# A Two-Helix Minibinder on an Acyl-ACP Thioesterase: A Case Study in Interface Chemistry

The target is acyl-[acyl-carrier-protein] thioesterase, an enzyme that releases fatty acids from their carrier protein; the chain shown may be one domain of it.

Target sequence: MEKIFKEEHQVSYGDCDETGKIQLPHLIEHFMQVSNDQLTSGGAGIHDLLKQNLGWVVVEYHLDIDRLPEAGEKITVTTNGSGYNRFFEYRDFGIIDYTNEKIVDGKSQWVILDLKNRKITEADDQMMQKFGNPYLKHMPRFKRLRPLKEYRSSKKYTVRYYDLDTNHHLTNSIYFDWMIDTLPREFLNSHTVKSIDISFKKEVQYGNQALAEVELDQDTLTSYHLISNQGEASAVAEINWKEN

The binder is a 66-residue minibinder that meets the target mainly through two helices.

Starting binder sequence: MSDLSEEQRSLIQSVLDAAMEHGGISSDVLNKLFDILDDAEDEEEEKRRLRALRERVRRGDDDFDF

Backbone model:
Amino acid sequence: MEKIFKEEHQVSYGDCDETGKIQLPHLIEHFMQVSNDQLTSGGAGIHDLLKQNLGWVVVEYHLDIDRLPEAGEKITVTTNGSGYNRFFEYRDFGIIDYTNEKIVDGKSQWVILDLKNRKITEADDQMMQKFGNPYLKHMPRFKRLRPLKEYRSSKKYTVRYYDLDTNHHLTNSIYFDWMIDTLPREFLNSHTVKSIDISFKKEVQYGNQALAEVELDQDTLTSYHLISNQGEASAVAEINWKEN
Amino acid sequence: MSDLSEEQRSLIQSVLDAAMEHGGISSDVLNKLFDILDDAEDEEEEKRRLRALRERVRRGDDDFDF
């Protein structure tokens, strides 16, 4: 039985940027919330795993965006387990608009970390079967992301108290906030996100100062992002854009 | 996978451990890991390639064409 979990939302003005479209950090927070609600219903939510010194850790996201929802729009946020093998778990996400069209499609790869030993744990077949997460013989691959060769701008960010998640590290949605903030306002207001690939590497801690760097290729409308902490990569991303 | 030997599982774990110590888990490392697991002709070839991947990760290599 396919276990697609759905929650309905109305996009608030407070979740939107100055053009009236949902902010990427808030989109990611909706995916994290719907995912945790489903997992909690089956005893594998964030709180349940913390009791076992375990934590969900995202490794990769890939998003395809036909359009972003706008302020006031009613949407359905969806999630389902889409595969597992050995040490890796896959989860899909979707945004369905009022016309029943899928306007955002997300794919993600996760591991469960043993927080005490700091080791990735093997997937639990019984837990995966509970959510209808199929065993995959061949695991999906995510795009190889190139390092920046040259950047056009950079900004420094200090991890703030409200940036932390319940695992006491920088929450994944803030990476999107920082990446977007490295781009010029005029570019952001004249372009929309078409797709995002992001790979998460080393975690960033409270009080750390991260450097967010961006290279914008105006010929291909692609931005390349690196977020680093103390000289080590924390996240690498590529965002494809289209003109409004 | 249910048919993996204890040694194969230990090697996969050690590749992941090395990646976590040397820049984090990346799609480059994971894609190569999955290629080895999909393509190896037998257990001994798989183990040999897993050990090679681990060593390249430990060295900080970013090219896994092998």

Every structure and every effect on binding described here is computed from models, and none has been tested in the laboratory.

In the starting model, the first helix lies over a greasy patch of the target. Binder Ile12, Gln13 and Leu16 rest on the target's Phe87, Leu16 also reaches the target's Phe88 and Ile120, and Met20 covers Ile120 further along. Charged pairs flank this patch: binder Arg9 with the target's Glu122, and binder Asp17 with the target's Lys119.

The second helix combines both kinds of contact. Binder Leu30, Leu33 and Phe34 pack against the target's Phe88, while binder Asp28, Asp35 and Asp38 face a basic stretch, pairing with the target's Arg144 (Asp28) and Arg141 (Asp35 and Asp38). Each step below changes the reference, meaning the best design so far, and a mutation is carried forward only if the result is predicted to be better.

## 1. S2E

The mutation S2E acts in the loop before the first helix, where Ser2 has no steady contact with the target. It swaps a small polar side chain for a longer, negatively charged one.

Introducing S2E into the binder is predicted to leave its affinity for the target about the same, so the reference stays as it was. Glu2 only grazes the target's Arg86, Tyr135 and Lys137. Contacts this loose probably add little, even with basic residues nearby.

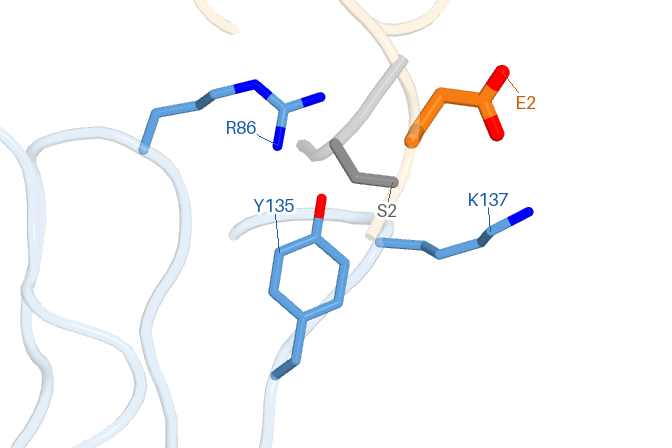
Close-up of S2E with the target's Arg86, Tyr135 and Lys137; the old side chain is gray, the new one orange and the target's residues blue. Dashes in these pictures mark polar contacts in a single prediction; the description keeps to bonds found in a majority of the models.

## 2. G23Q + L30M

Two mutations arrive together. Gly23, in the loop between the helices, makes only slight contact with the target's Lys201 and Lys202. Leu30, on the second helix, packs against the target's Phe88.

Here G23Q + L30M is expected to keep binding about steady, and the reference is unchanged. Gln23 still makes only slight contact with the two lysines, and Met30 still covers Phe88. Leucine and methionine are both hydrophobic and similar in bulk, which probably explains why the exchange at position 30 changes so little.

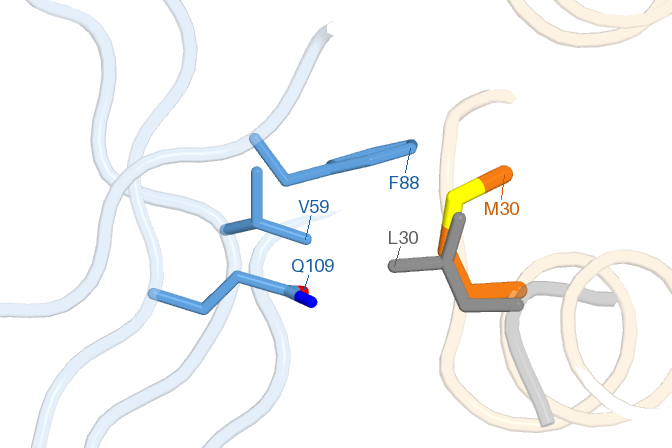
Close-up of L30M with the target's Val59, Phe88 and Gln109.

## 3. L16F

Leu16 sits mid-way along the first helix, packed against the target's Phe87, Phe88 and Ile120. L16F keeps the position hydrophobic but makes it bulkier and aromatic.

Should L16F be adopted, the target is predicted to be held far more weakly, so the mutation is dropped. The model gives no trustworthy placement for Phe16, and so no new contacts to read. One plausible inference is that this crowded spot lacks room for the larger ring.

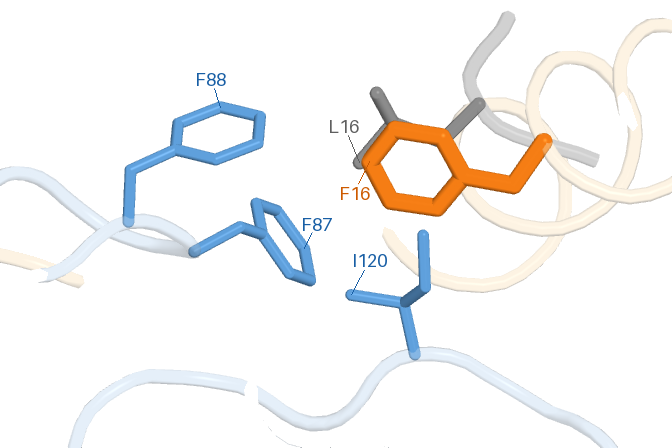
Close-up of L16F with the target's Phe87, Phe88 and Ile120.

## 4. D35S

On the second helix, Asp35 forms a salt bridge with the target's Arg141. D35S replaces the acid with a short, neutral side chain.

The D35S variant is predicted to bind the target worse, and the reference stands. Ser35 makes only passing contact with Arg141. Binder Ser27 gains a hydrogen bond with the target's Glu60, but this does not appear to make up the difference. The loss of a negative charge opposite an arginine is the likely cause.

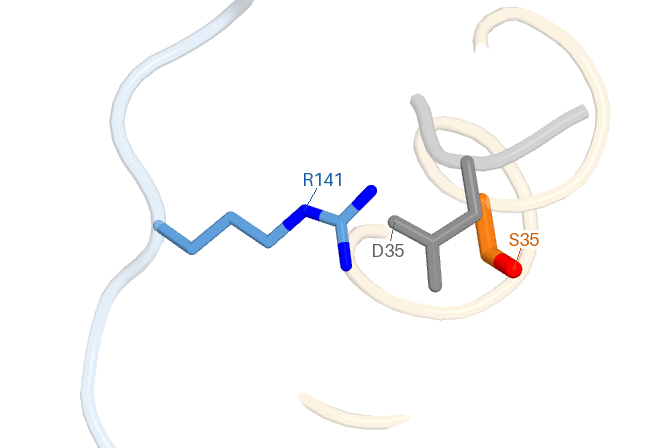
Close-up of D35S with the target's Arg141.

## 5. F34K

Phe34 packs against the target's Phe88, Met139 and Arg141, and its backbone hydrogen-bonds to Arg141. F34K trades the aromatic ring for a long, positively charged chain.

Versus the reference, the F34K variant is probably about as good a binder; the mutation is not carried forward. Lys34 gives up Phe88 but keeps Met139, Arg141 and the backbone hydrogen bond. Its side chain adds hydrogen bonds to the target's Gln109 and to the backbone of Pro140. Elsewhere, Ser27 loses its hydrogen bonds to Glu60 and Lys143. The new polar contacts may offset the lost aromatic packing.

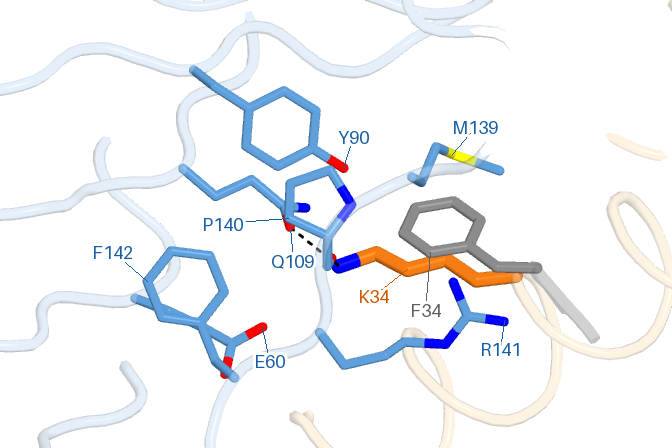
Close-up of F34K with the target's Glu60, Tyr90, Gln109, Met139, Pro140, Arg141 and Phe142.

## 6. Q13R + S27R

This step puts an arginine on each helix. Gln13 packs on the target's Phe87, and its side chain hydrogen-bonds to the backbone of Ile120. Ser27 packs on the target's Phe142, with a backbone hydrogen bond to Glu60 and a side-chain hydrogen bond to the backbone of Lys143.

Introducing Q13R + S27R into the binder is predicted to lower its affinity for the target greatly, and the reference stays. Neither arginine has a dependable modeled position. Position 27 faces a region rich in lysine and arginine, so added positive charge there may be unwelcome, but the pair cannot be separated.

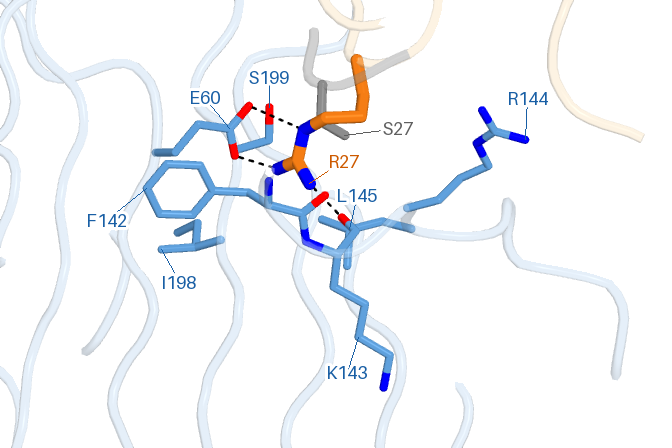
Close-up of S27R with the target's Glu60, Phe142, Lys143, Arg144, Leu145, Ile198 and Ser199.

## 7. S2E + D17N

S2E returns, now joined by D17N on the first helix. Ser2 has no steady contact, while Asp17 forms a salt bridge with the target's Lys119.

Here S2E + D17N is predicted to raise binding, and both mutations enter the reference. Glu2 now packs on the target's Tyr135 and hydrogen-bonds to it through its backbone. Asn17 gives up the salt bridge but still packs on Lys119, and its side chain hydrogen-bonds to the backbone of Ile120. Since S2E alone made little difference, D17N, or the combination, probably matters; D17N was not tried by itself.

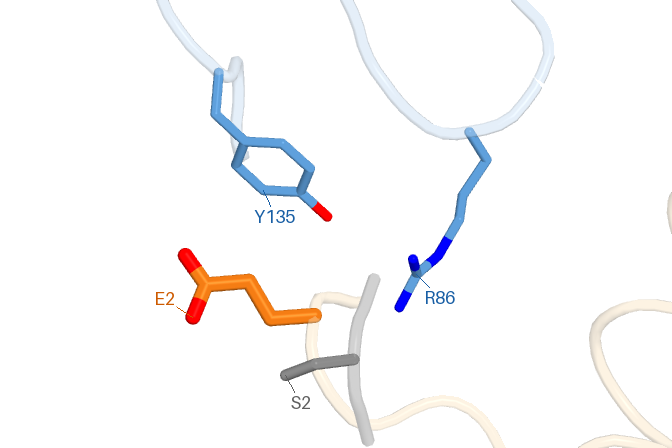
Close-up of S2E, in the variant that also carries D17N, with the target's Arg86 and Tyr135.

## 8. M1L

Met1, at the start of the chain, packs on the target's Asn85 and Met139, and its backbone hydrogen-bonds to Arg86. M1L substitutes another hydrophobic side chain.

Should M1L be adopted, the target is expected to be held about equally tightly, so the reference keeps Met1. Leu1 packs on Arg86 instead, and its backbone hydrogen bond moves to Tyr135. One set of modest contacts seems to replace another, with hydrophobic character preserved.

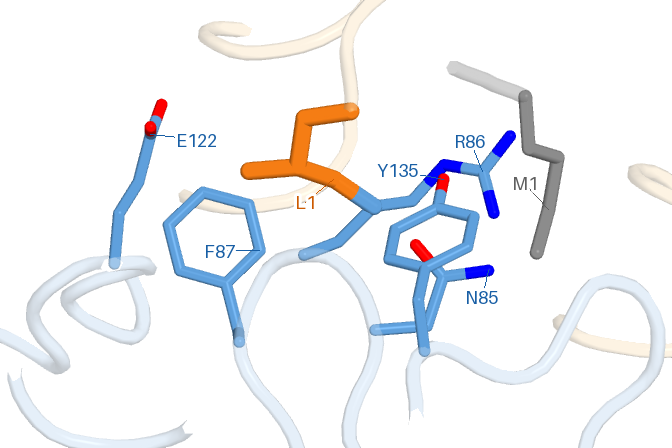
Close-up of M1L, with the old binder laid onto the new pose, and the target's Asn85, Arg86, Phe87, Glu122 and Tyr135.

## 9. D38N

Asp38, on the second helix, hydrogen-bonds to the target's His138 and packs against it, while forming a salt bridge with the target's Arg141. D38N keeps nearly the same shape but removes the negative charge.

The D38N variant is predicted to bind the target far worse, and the reference is retained. The model does not place Asn38 reliably. Because the two side chains are so alike in size, the missing charge is the natural suspect.

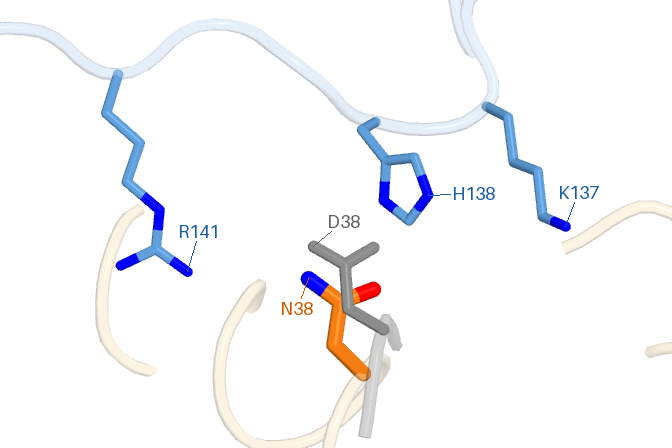
Close-up of D38N with the target's Lys137, His138 and Arg141.

## 10. N17Y + D38T

Asn17 packs on the target's Lys119 and hydrogen-bonds to the backbone of Ile120; N17Y makes it large and aromatic. Asp38 again bridges His138 and Arg141; D38T makes it neutral and branched.

Versus the reference, the N17Y + D38T variant is probably much the weaker binder, so neither mutation is kept. Neither new side chain has a position worth trusting. Losing the acid at position 38 could account for the drop, as in the previous step, which leaves the effect of Tyr17 unknown.

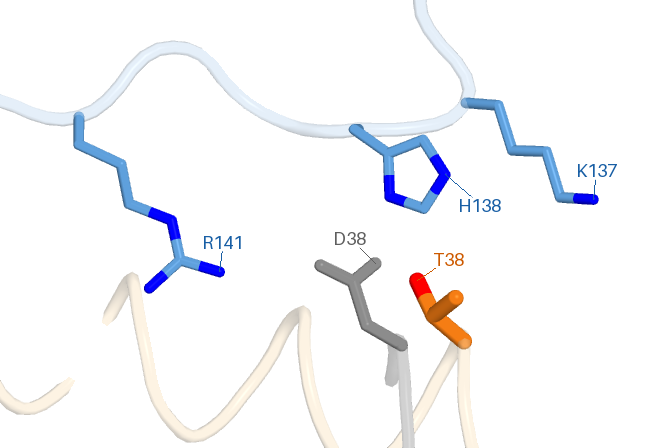
Close-up of D38T with the target's Lys137, His138 and Arg141.

## 11. L4E

Leu4, in the loop leading into the first helix, packs on the target's Arg86. L4E exchanges a greasy side chain for an acidic one.

Introducing L4E into the binder is expected to keep its affinity for the target about level, and the reference does not change. Glu4 still packs on Arg86 and adds a salt bridge with it. Meanwhile, Met1 loses its packing on Asn85, and Glu2 its packing on Tyr135. The gain in charge pairing may be canceled by these losses nearby.

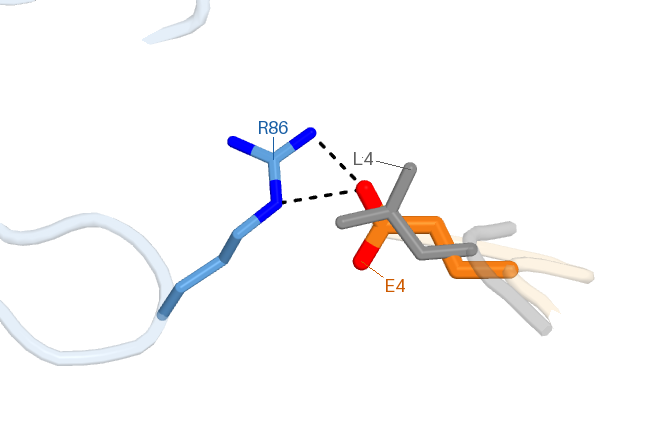
Close-up of L4E with the target's Arg86.

## 12. Q13W

Position 13 is changed alone this time. Gln13 packs on the target's Phe87 and hydrogen-bonds through its side chain to the backbone of Ile120. Q13W brings in a much larger aromatic group.

Here Q13W is predicted to lower binding, so Gln13 stays. Trp13 touches more of the target, spreading over Arg86, Phe87, Ile120, Thr121 and Glu122, but the hydrogen bond is gone. Leu16 also loses its packing on Ile120. The bulk of tryptophan probably disturbs neighboring contacts more than it helps.

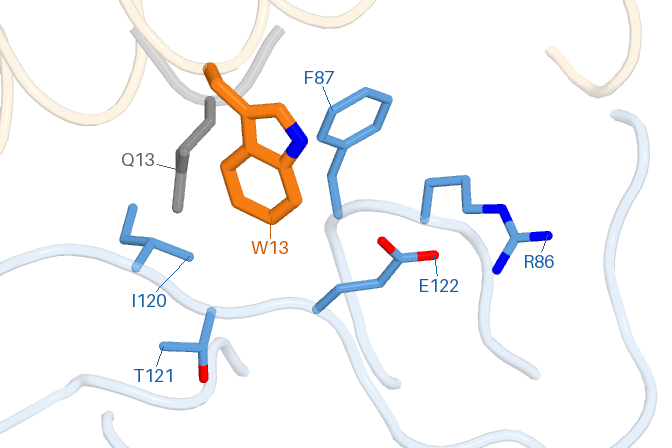
Close-up of Q13W with the target's Arg86, Phe87, Ile120, Thr121 and Glu122.

## 13. R9D + D38P

Arg9 forms a salt bridge with the target's Glu122, though it also lies close to the like-charged Arg86. R9D reverses its charge. D38P replaces the acid that meets His138 and Arg141 with proline.

Should R9D + D38P be adopted, the target is predicted to be held far more weakly, and the reference survives intact. Neither replacement is placed with confidence. Proline fits poorly within a helix and carries no charge, so D38P may be enough to explain the result; the share due to R9D remains open.

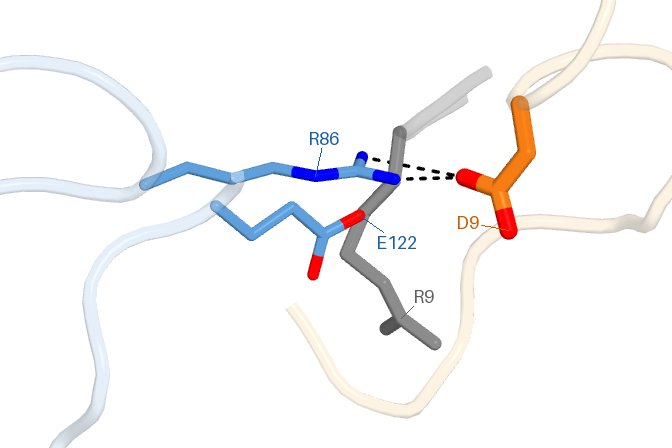
Close-up of R9D with the target's Arg86 and Glu122.

## 14. M20F

Met20, toward the end of the first helix, packs on the target's Leu113 and Ile120. M20F keeps the site hydrophobic and introduces an aromatic ring.

The M20F variant is predicted to bind the target better, and Phe20 joins the reference. It packs on the same two residues, while Glu2 loses its contact with Tyr135. The list of contacts does not itself explain the gain; a broader hydrophobic surface against Leu113 and Ile120 is a reasonable guess.

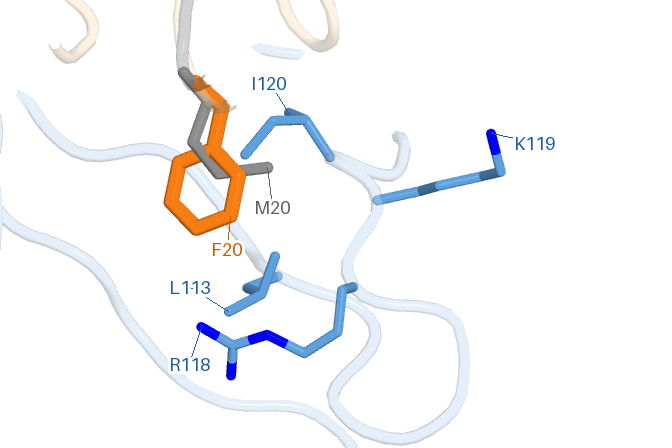
Close-up of M20F with the target's Leu113, Arg118, Lys119 and Ile120.

## 15. F34A

Phe34 comes up again, still packed on the target's Phe88, Met139 and Arg141, with its backbone hydrogen-bonded to Arg141. F34A trims the side chain to a single methyl group.

Versus the reference, the F34A variant is probably the weaker binder, and Phe34 is kept. Ala34 retains Met139, Arg141 and the backbone hydrogen bond but no longer reaches Phe88. Lys34 lost Phe88 too, yet it was long enough to make other contacts; alanine is probably just too small to compensate.

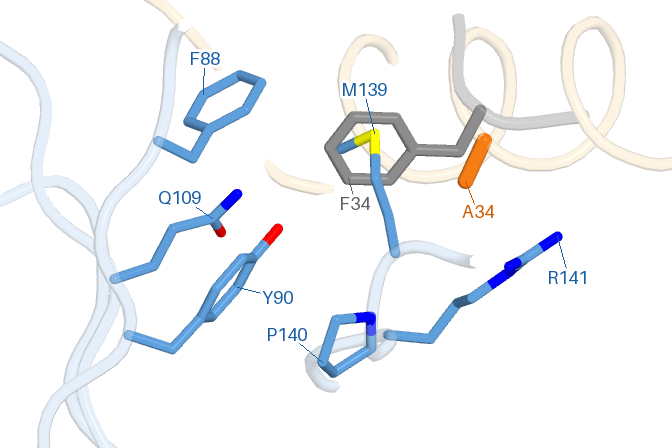
Close-up of F34A with the target's Phe88, Tyr90, Gln109, Met139, Pro140 and Arg141.

## 16. N31H

Asn31, on the second helix, packs on the target's Arg141, and its side chain hydrogen-bonds to the backbone of Phe142. N31H offers a larger, aromatic side chain that is still polar.

Introducing N31H into the binder is predicted to raise its affinity for the target, and His31 enters the reference. It keeps both earlier contacts and also packs on Arg144. Nearby, Ser27 gains packing and a side-chain hydrogen bond at Leu145 but loses its hydrogen bond with Glu60. The larger ring, still able to hydrogen-bond, probably suits this site.

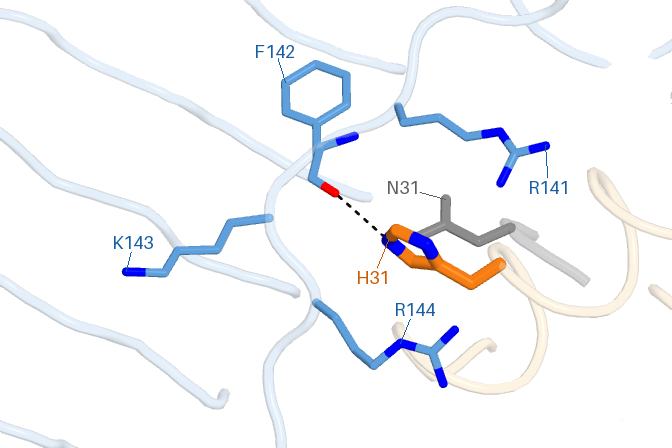
Close-up of N31H with the target's Arg141, Phe142, Lys143 and Arg144.

## The final design

The best design overall carries S2E, D17N, M20F and N31H, and is predicted to bind far better than the starting binder.

Final binder sequence: MEDLSEEQRSLIQSVLNAAFEHGGISSDVLHKLFDILDDAEDEEEEKRRLRALRERVRRGDDDFDF

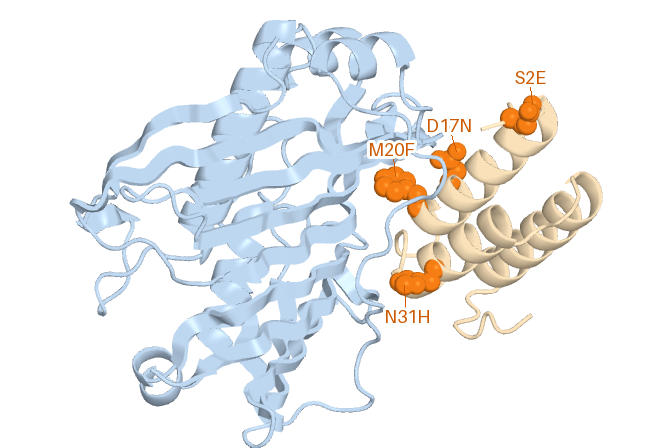
The whole final complex, with the target in pale blue, the binder in pale orange and the side chains that differ from the start as orange spheres.

## What this target wants from a binder

The predictions favor a first helix that is hydrophobic but carefully sized. Leucine suits position 16, against the target's Phe87, Phe88 and Ile120, where phenylalanine is predicted to be very costly. Position 20 is different: there phenylalanine is favored over methionine. Position 13 favors glutamine, which pairs packing with a hydrogen bond to the Ile120 backbone; tryptophan fares worse. Asparagine at position 17 makes a similar hydrogen bond, though its benefit was seen only alongside S2E.

On the second helix, acids should face the target's basic stretch. Asp38 looks hardest to replace, since even asparagine is predicted to be far worse, and Asp35 is favored over serine. Position 31 favors histidine. Position 34 needs reach: phenylalanine and lysine perform similarly, while alanine falls short. Position 30 appears to accept leucine or methionine.

The loop before the first helix is more forgiving, with little predicted change from M1L, L4E or S2E alone. The main things to avoid are neutralizing the acids opposite Arg141 and adding bulk at positions 13 or 16. Arginines at 13 and 27 together also look harmful, as does reversing Arg9 alongside D38P, but the individual blame in those pairs is unresolved.